The target is a HAD-IA family hydrolase from Pseudomonadota.

Target sequence: MKAILVDLDGTLTDTHAANLAAYKAAIDETGVVYDRPLLERYVGRLAWKPMLANVLPDLDESRHFAIAQRKREIYAGLLDMVAVNDVLVSFLRMHQGKVPIALVTSASRGSVEPLLRAKALDDVFSLVITSDDVERQKPDPEPYARAALSLGVAAADCVVLEDSDVGAAAAKAFGAQVWRVEWINAG

Starting minibinder sequence: MKLKAYFFDNGAKIYDDLPDGSRAFFVKAKPKDLPEVKKEYEEIKKNSKENPIEKIKEWLKKRFGI

Predicted complex (target, then binder):
């Protein structure tokens, strides 16, 4: 293992409730009727561009962009809803200075950076790859391949930490060893 | 196939190093509870020659209610 590549949503943090609430609020401000179950399905599974294209197919890209910007503003006020996988953080910090650690997420940079700062996690990662850095999203291998290229490591030397079938498919197609993460919260 | 674990002050990472589908359980536990958690883990590791990951899943379900 010469690098650790870590997913955000569902792996390092539980952001689903906060992300969903922020998108609902941003879309509700527009007055546009949308498929709420479809939004709930895609938040945390797709990057914002394909997600909004599916949920709001009658709106153009400029309106999708405005909604994504508004979501990021609202989300910044909801960060107390986000839980952190503290044991995973302990594991990552044990490896700091020994191997490079990258965050690889389908979330936008505008959503990710305030979250990392609010949770005191902005010093964990030597590299952050967001939806803004790639053309193709998970399950395409590009996000993980981009991270490995930037770190100067081979796919076979990477371990990917993922919780989802979509993210695990991306990591497998990339050619890394995949650790499927499960949170166990002791009361 | 071998169980591995790292123990921290706030919990443990327990995993099975499989080339094509390894799972990693990140177990949060209070420092006071960790000695007993370690003891239980070591008993499972010692007594489980086959399907250690399924035994870990069963144990975690009973121990932590997941």
């Amino acid at each position: 293992m010469k690098a650790i590549l870590v997913d955000l949503d569902g792996t390092l943090t539980d952001t689903h409730a906060a992300n969903l609430a922020a998108y609902k609020a941003a879309i509700d401000e527009t007055g546009v009727v949308y498929d709420r179950p479809l939004l709930e399905r895609y938040v945390g599974r797709l990057a914002w561009k394909p997600m909004l294209a599916n949920v709001l197919p009658d709106l153009d890209e400029s309106r999708h962009f405005a909604i994504a910007q508004r979501k990021r503003e609202i989300y910044a006020g909801l960060l107390d809803m986000v839980a952190v996988n503290d044991v995973l953080v302990s594991f990552l910090r044990m490896h700091q200075g020994k191997v490079p650690i990258a965050l690889v997420t389908s979330a936008s940079r505008g959503s990710v950076e305030p979250l990392l700062r609010a949770k005191a996690l902005d010093d964990v990662f030597s590299l952050v790859i967001t939806s803004d850095d790639v053309e193709r999203q998970k399950p395409d291998p590009e996000p993980y391949a981009r991270a490995a290229l930037s770190l100067g490591v081979a796919a076979a030397d990477c371990v990917v930490l993922e919780d989802s079938d979509v993210g695990a498919a991306a990591a497998k197609a990339f050619g890394a060893q995949v650790w499927r993460v499960e949170w166990i919260n002791a009361g | 196939m071998k169980l591995k674990a790292y123990f921290f002050d706030n919990g443990a990472k327990i995993y099975d190093d499989l080339p094509d589908g390894s799972r990693a359980f990140f177990v949060k536990a209070k420092p006071k509870d960790l000695p007993e958690v370690k003891k239980e883990y070591e008993e499972i590791k010692k007594n489980s020659k086959e399907n250690p990951i399924e035994k870990i899943k069963e144990w975690l379900k009973k121990r932590f209610g997941i």

All structures and binding effects here are computed estimates that still need confirming by experiment.

Problem: What's the binding verdict on D20G, in a loop of the binder?

Solution: Favorable, with stronger binding predicted. Neither the aspartate nor the glycine keeps a lasting contact with the target, so direct contacts don't explain the gain. Glycine's flexible backbone may help the loop settle as it leads into the binder's third strand. D20G is carried forward.

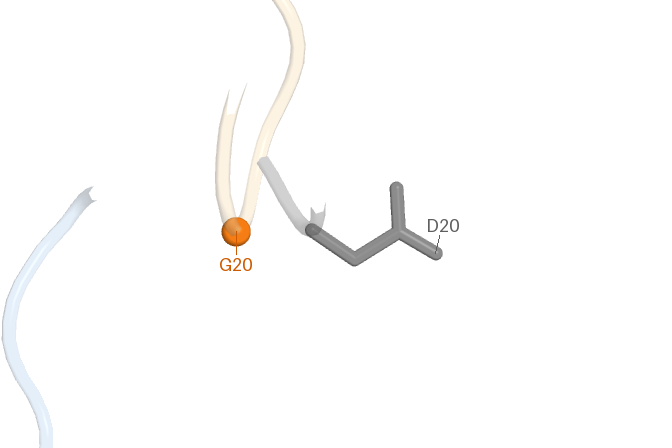
D20G, with the old side chain gray and the new one orange; target residues are blue in close-ups, but none is near enough to appear here. Here and below, any dashes link polar atoms that lie close in one sampled model; some don't hold up in repeat predictions, and the text doesn't count them.

Problem: Should the F26W variant bind the target worse than the best design so far?

Solution: Yes, it is predicted to bind worse. F26, on the binder's third strand, nestles among the target's V87, L88, F91 and V181, while its backbone hydrogen bonds to that of E182 and I184. With tryptophan, the binder cannot be placed reliably. The larger double ring may not fit this hydrophobic pocket, and we keep F26.

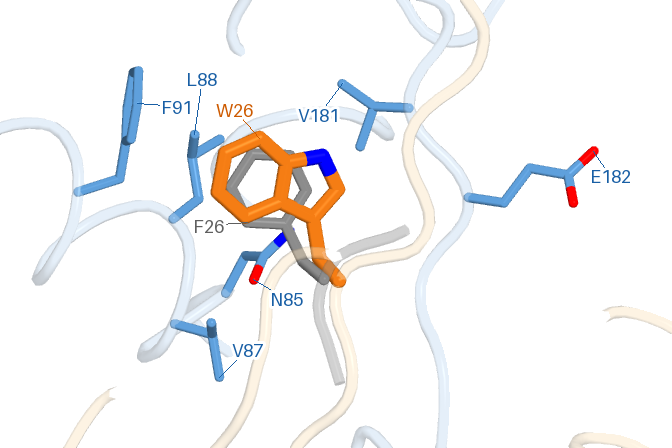
F26W beside the target's V87, L88, F91 and V181.

Problem: Suppose S22L were present. Would this design become a poorer binder?

Solution: Yes, a poorer one, by prediction. The binder's S22, early in the third strand, pairs its backbone with the target's V178 and R180 and rests against W179. The leucine variant yields no trustworthy bound structure, so we can only infer that a bulkier side chain crowds this close pairing. S22 stays.

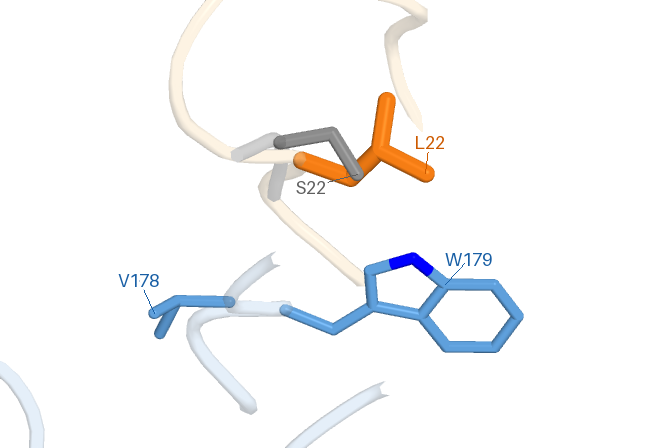
S22L with the target's V178 and W179.

Problem: What's the verdict on K13A, in the binder's second strand?

Solution: Very favorable, with much stronger binding predicted. The lysine lies against the target's F91 and W179, whereas alanine only grazes V87 and F91. Why would less contact help? Plausibly, a long, charged side chain is costly to bury against aromatic rings, and trimming it lets the surfaces fit together. K13A joins the best design so far.

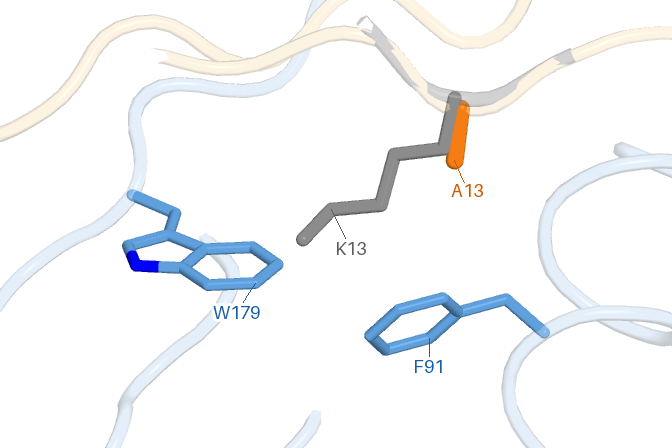
K13A facing the target's F91 and W179.

Problem: As we decide what to keep, should a variant with Y6N, G21E and F25L bind worse than the best design so far?

Solution: No, it is expected to bind better. On the binder's first strand, N6 keeps the tyrosine's contact with the target's M94 but gives up F91. On the third, L25 lies against the target's E182 and I184, as phenylalanine does. Where glycine only brushes the target's V178, E21 rests on V178 and R180 and forms a salt bridge with the arginine.

Nearby, the binder's G20 gains backbone hydrogen bonds to the target's Q177 and V178, while losses elsewhere include the salt bridge from the binder's K28 to the target's D86. Longer strand pairing may contribute, but this step cannot credit any single mutation. All three are carried forward.

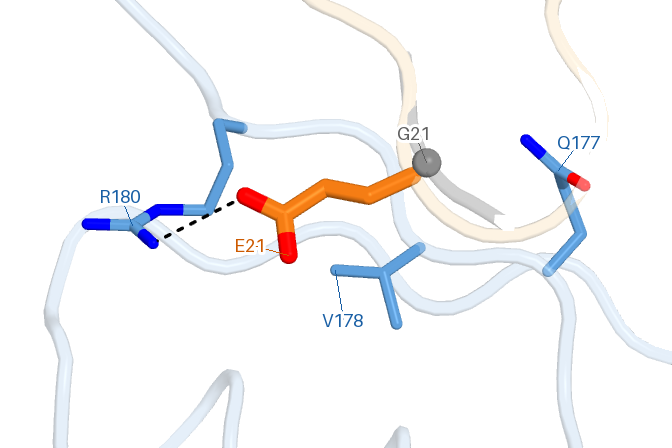
G21E alongside the target's Q177, V178 and R180.

Problem: Suppose A24Y, K28D and F64W were present. Would the binder become a poorer one?

Solution: Yes, it is predicted to be far poorer. On the third strand, Y24 keeps alanine's contact with the target's W179 and also reaches F91, while D28 keeps its backbone pairing but loses lysine's contact with the target's N185. On the second helix, W64 touches the target's A186 just as phenylalanine does.

The binder's Y15 and S22 both come off the target's W179, which suggests crowding by the new tyrosine. Aspartate might also be unwelcome near the target's acidic D86. We cannot separate these effects, and all three mutations are dropped.

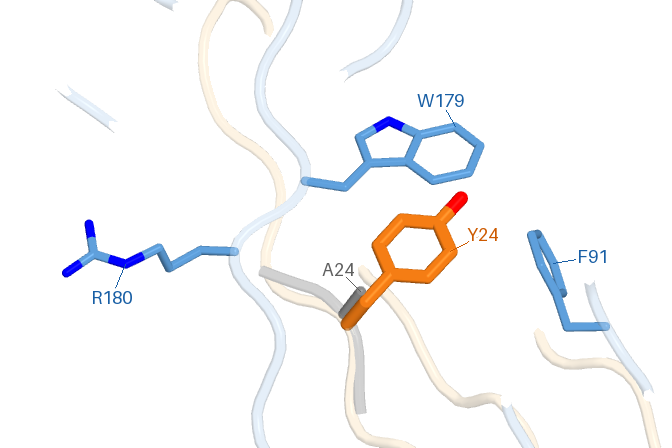
A24Y with the target's F91, W179 and R180.

Problem: What's the binding verdict on E21N?

Solution: Indifferent, with no real change predicted. The binder's E21 touches the target's V178 and forms a salt bridge with R180, while asparagine holds no persistent contact. That bridge therefore looks dispensable, perhaps because water competes well for the charges. The best design so far keeps E21.

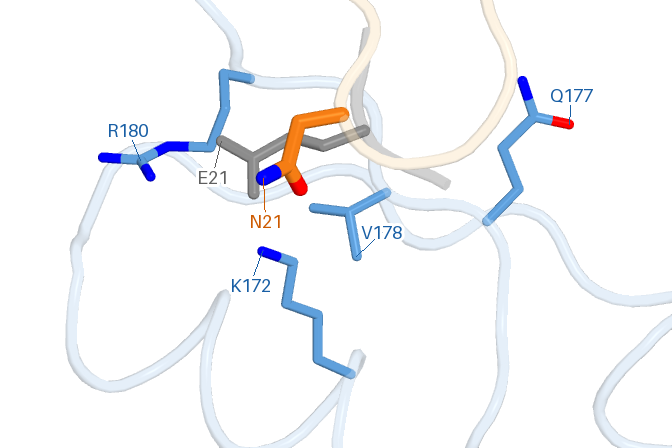
E21N near the target's K172, Q177, V178 and R180.

Problem: Should the K57E variant bind worse than the best design so far?

Solution: No, its predicted binding is about the same. K57, on the binder's second helix, forms a salt bridge with the target's E182 and leans on I184. Glutamate instead puts a negative charge near E182, so the contacts don't explain the tolerance. Flexible side chains and screening by water may soften the repulsion. K57 stays.

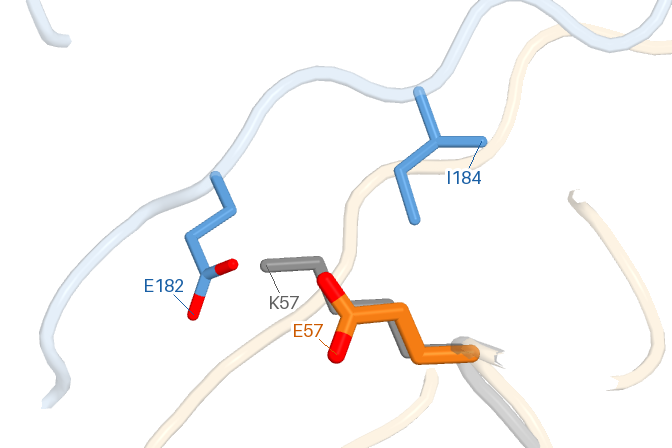
K57E opposite the target's E182 and I184.

Problem: Suppose the binder carried A24V. Would it bind more poorly?

Solution: No, it is expected to be about as good as before. Valine preserves alanine's backbone pairing with the target's R180 and E182 and its contact with W179, and also reaches V181. There seems to be room for a slightly larger nonpolar side chain, without a clear reward. We keep A24.

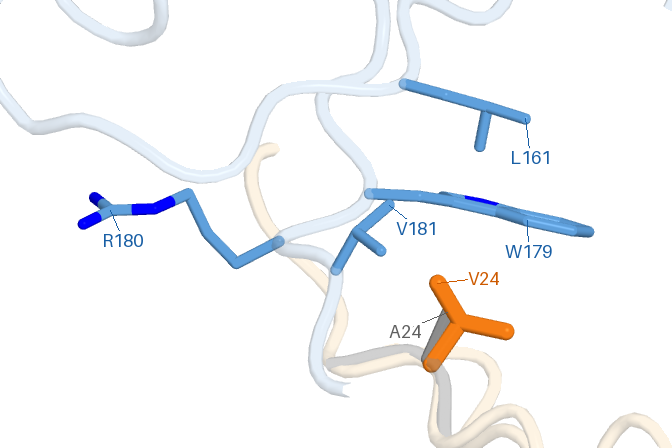
A24V among the target's L161, W179, R180 and V181.

Problem: What's the verdict on N10F, in the loop after the binder's first strand?

Solution: Indifferent, as computed binding hardly moves. Asparagine hydrogen bonds to the target's S90 and the backbone of D86, whereas phenylalanine lies against D86 and V87. Nonpolar contact with this target helix may roughly repay the lost hydrogen bonds. N10 remains.

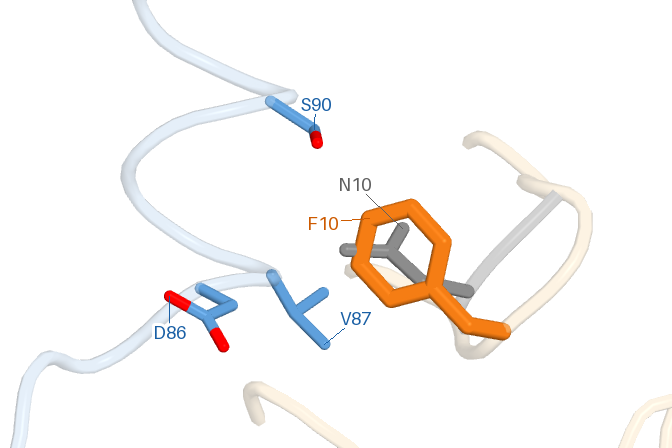
N10F beside the target's D86, V87 and S90.

Problem: Should a variant with E21D, L25F and F26Y bind worse than the best design so far?

Solution: Yes, it is modelled as a weaker binder. All three sit on the third strand. D21 trades the target's V178 and R180 for a salt bridge with K172, F25 keeps leucine's partners, and Y26 occupies the same pocket as phenylalanine. Backbone pairing frays at both ends, as the binder's G20 and K28 lose their bonds to the target's V178 and A186.

Burying tyrosine's hydroxyl in a hydrophobic pocket could be costly, but this step does not isolate it. None of the three is kept.

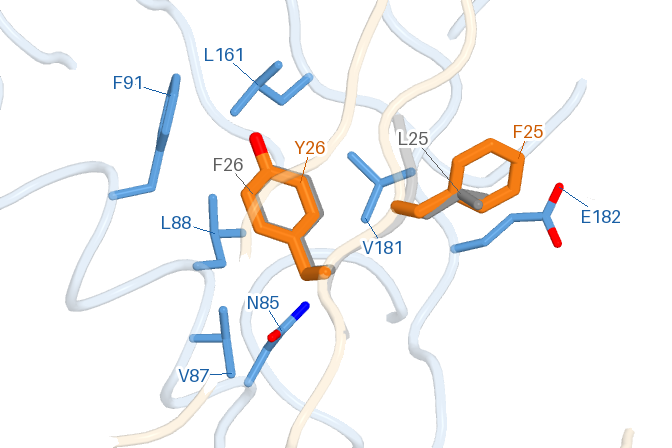
F26Y and L25F with the target's V87, L88, F91, V181 and E182.

Problem: Suppose L18K, A24E and V27T were present. Would we have a poorer binder?

Solution: Yes, a much poorer one is predicted. Before the change, the loop residue L18 makes a backbone hydrogen bond to the target's Q177, while A24 and V27 rest on the target's W179 and I184. Afterward, no dependable binding arrangement emerges. A charge beside W179 and a hydroxyl beside I184 could both suit these nonpolar surfaces badly, though the blame cannot be divided. We discard the set.

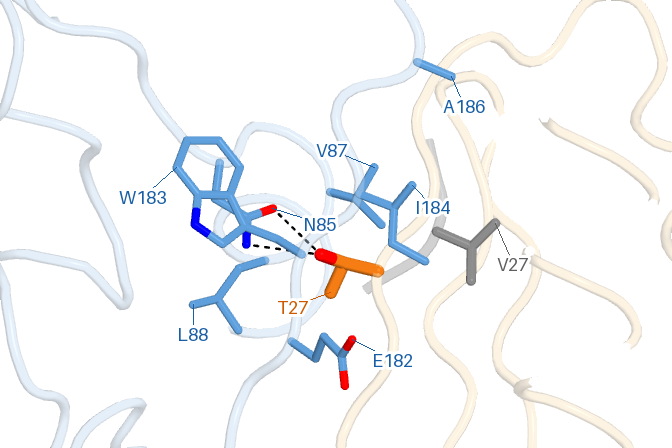
V27T near the target's V87, E182, W183, I184 and A186.

Problem: What's the binding verdict on Y15I, in the binder's second strand?

Solution: Indifferent, with similar binding expected. Tyrosine and isoleucine both sit against the target's W179, suggesting that hydrophobic bulk serves here without an aromatic ring. Y15 stays.

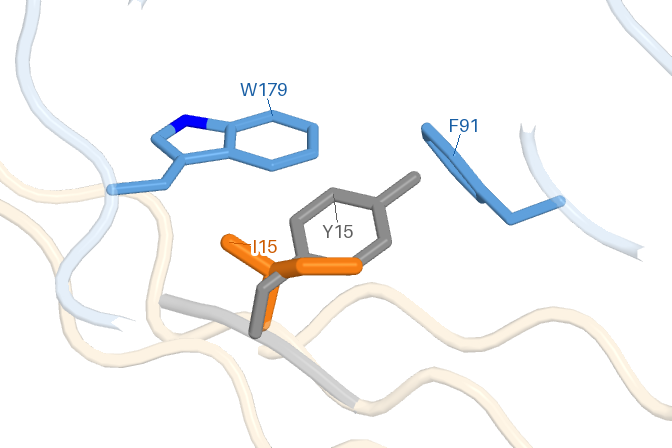
Y15I next to the target's F91 and W179.

Problem: Should the variant with K4E, G20D and E21V bind worse than the best design so far?

Solution: No, it is predicted to bind about equally well. Position 4, on the first strand, has no stable target partner either way. D20 exchanges glycine's backbone bonds to the target's Q177 and V178 for a salt bridge with K172. V21 still touches the target's R180 but loses the charge pairing and the V178 contact.

The new bridge may offset these losses, so glycine's earlier advantage at position 20 seems to depend on its surroundings. These mutations are not carried forward.

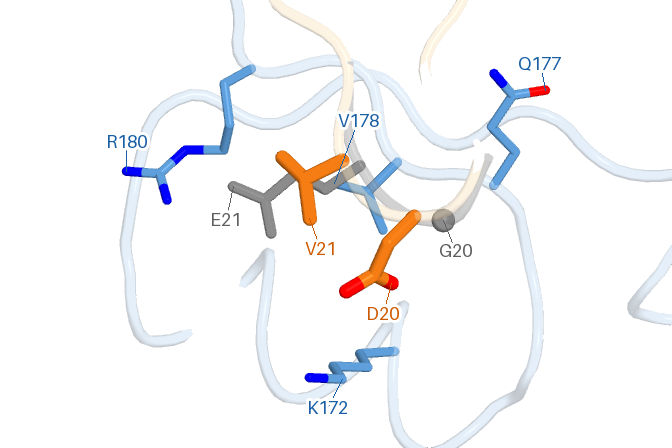
E21V and G20D with the target's K172, Q177, V178 and R180.

Problem: Suppose V27G were present. Would the design bind more poorly?

Solution: Yes, weaker binding is predicted. On the third strand, valine presses against the target's I184, while glycine only skims I184 and V87. The binder's L25 loses its hold on I184 as well. Glycine probably costs both hydrophobic cover and the strand stiffness that a branched side chain provides. We keep V27.

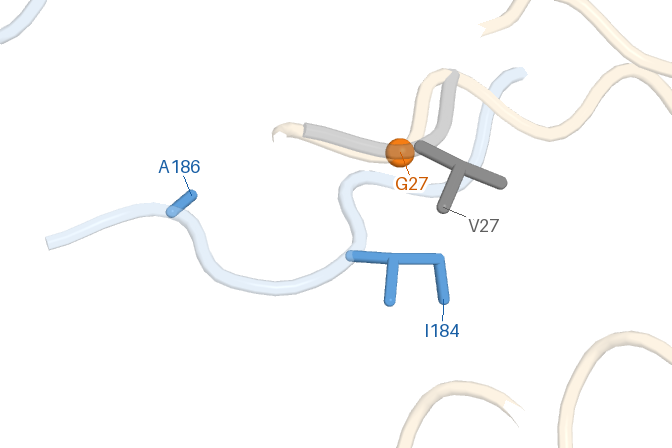
V27G beside the target's I184 and A186.

The best design overall carries Y6N, K13A, D20G, G21E and F25L. It is predicted to bind far better than the starting design, with a confidently modelled interface.

Final sequence: MKLKANFFDNGAAIYDDLPGESRALFVKAKPKDLPEVKKEYEEIKKNSKENPIEKIKEWLKKRFGI

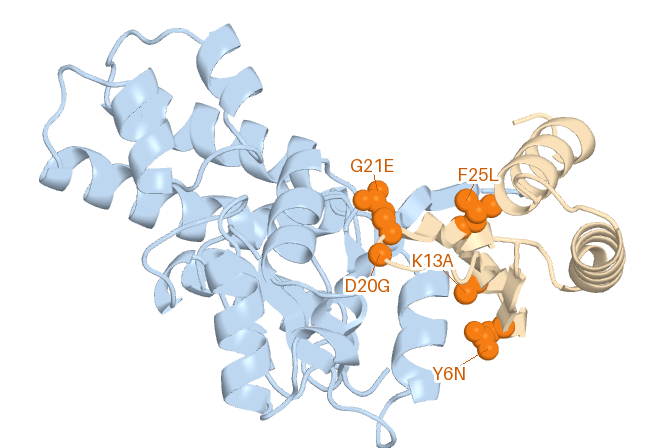
The whole final complex, with the target pale blue, the binder pale orange and the side chains that differ from the start as orange spheres.

So what does this target want? The predictions favor a binder whose residues 20 to 28 pair, backbone to backbone, with the target from V178 to A186. Along that stretch they favor phenylalanine at 26 for the pocket of V87, L88, F91 and V181, valine at 27 against I184, a small serine at 22, and alanine or valine at 24. Facing the target's F91 and W179, they prefer alanine to lysine at binder position 13 and accept tyrosine or isoleucine at 15. The binder's F8 also covers the target helix from V87 to M94, though no step tests it.

The salt bridges from binder positions 21 and 57 and the hydrogen bonds from 10 appear negotiable, and glycine at 20 helps in at least one setting. The predictions argue against tryptophan at 26, leucine at 22 and glycine at 27. They also cast doubt on tyrosine at 26 and on large or charged residues at 24, although those appear only alongside other mutations.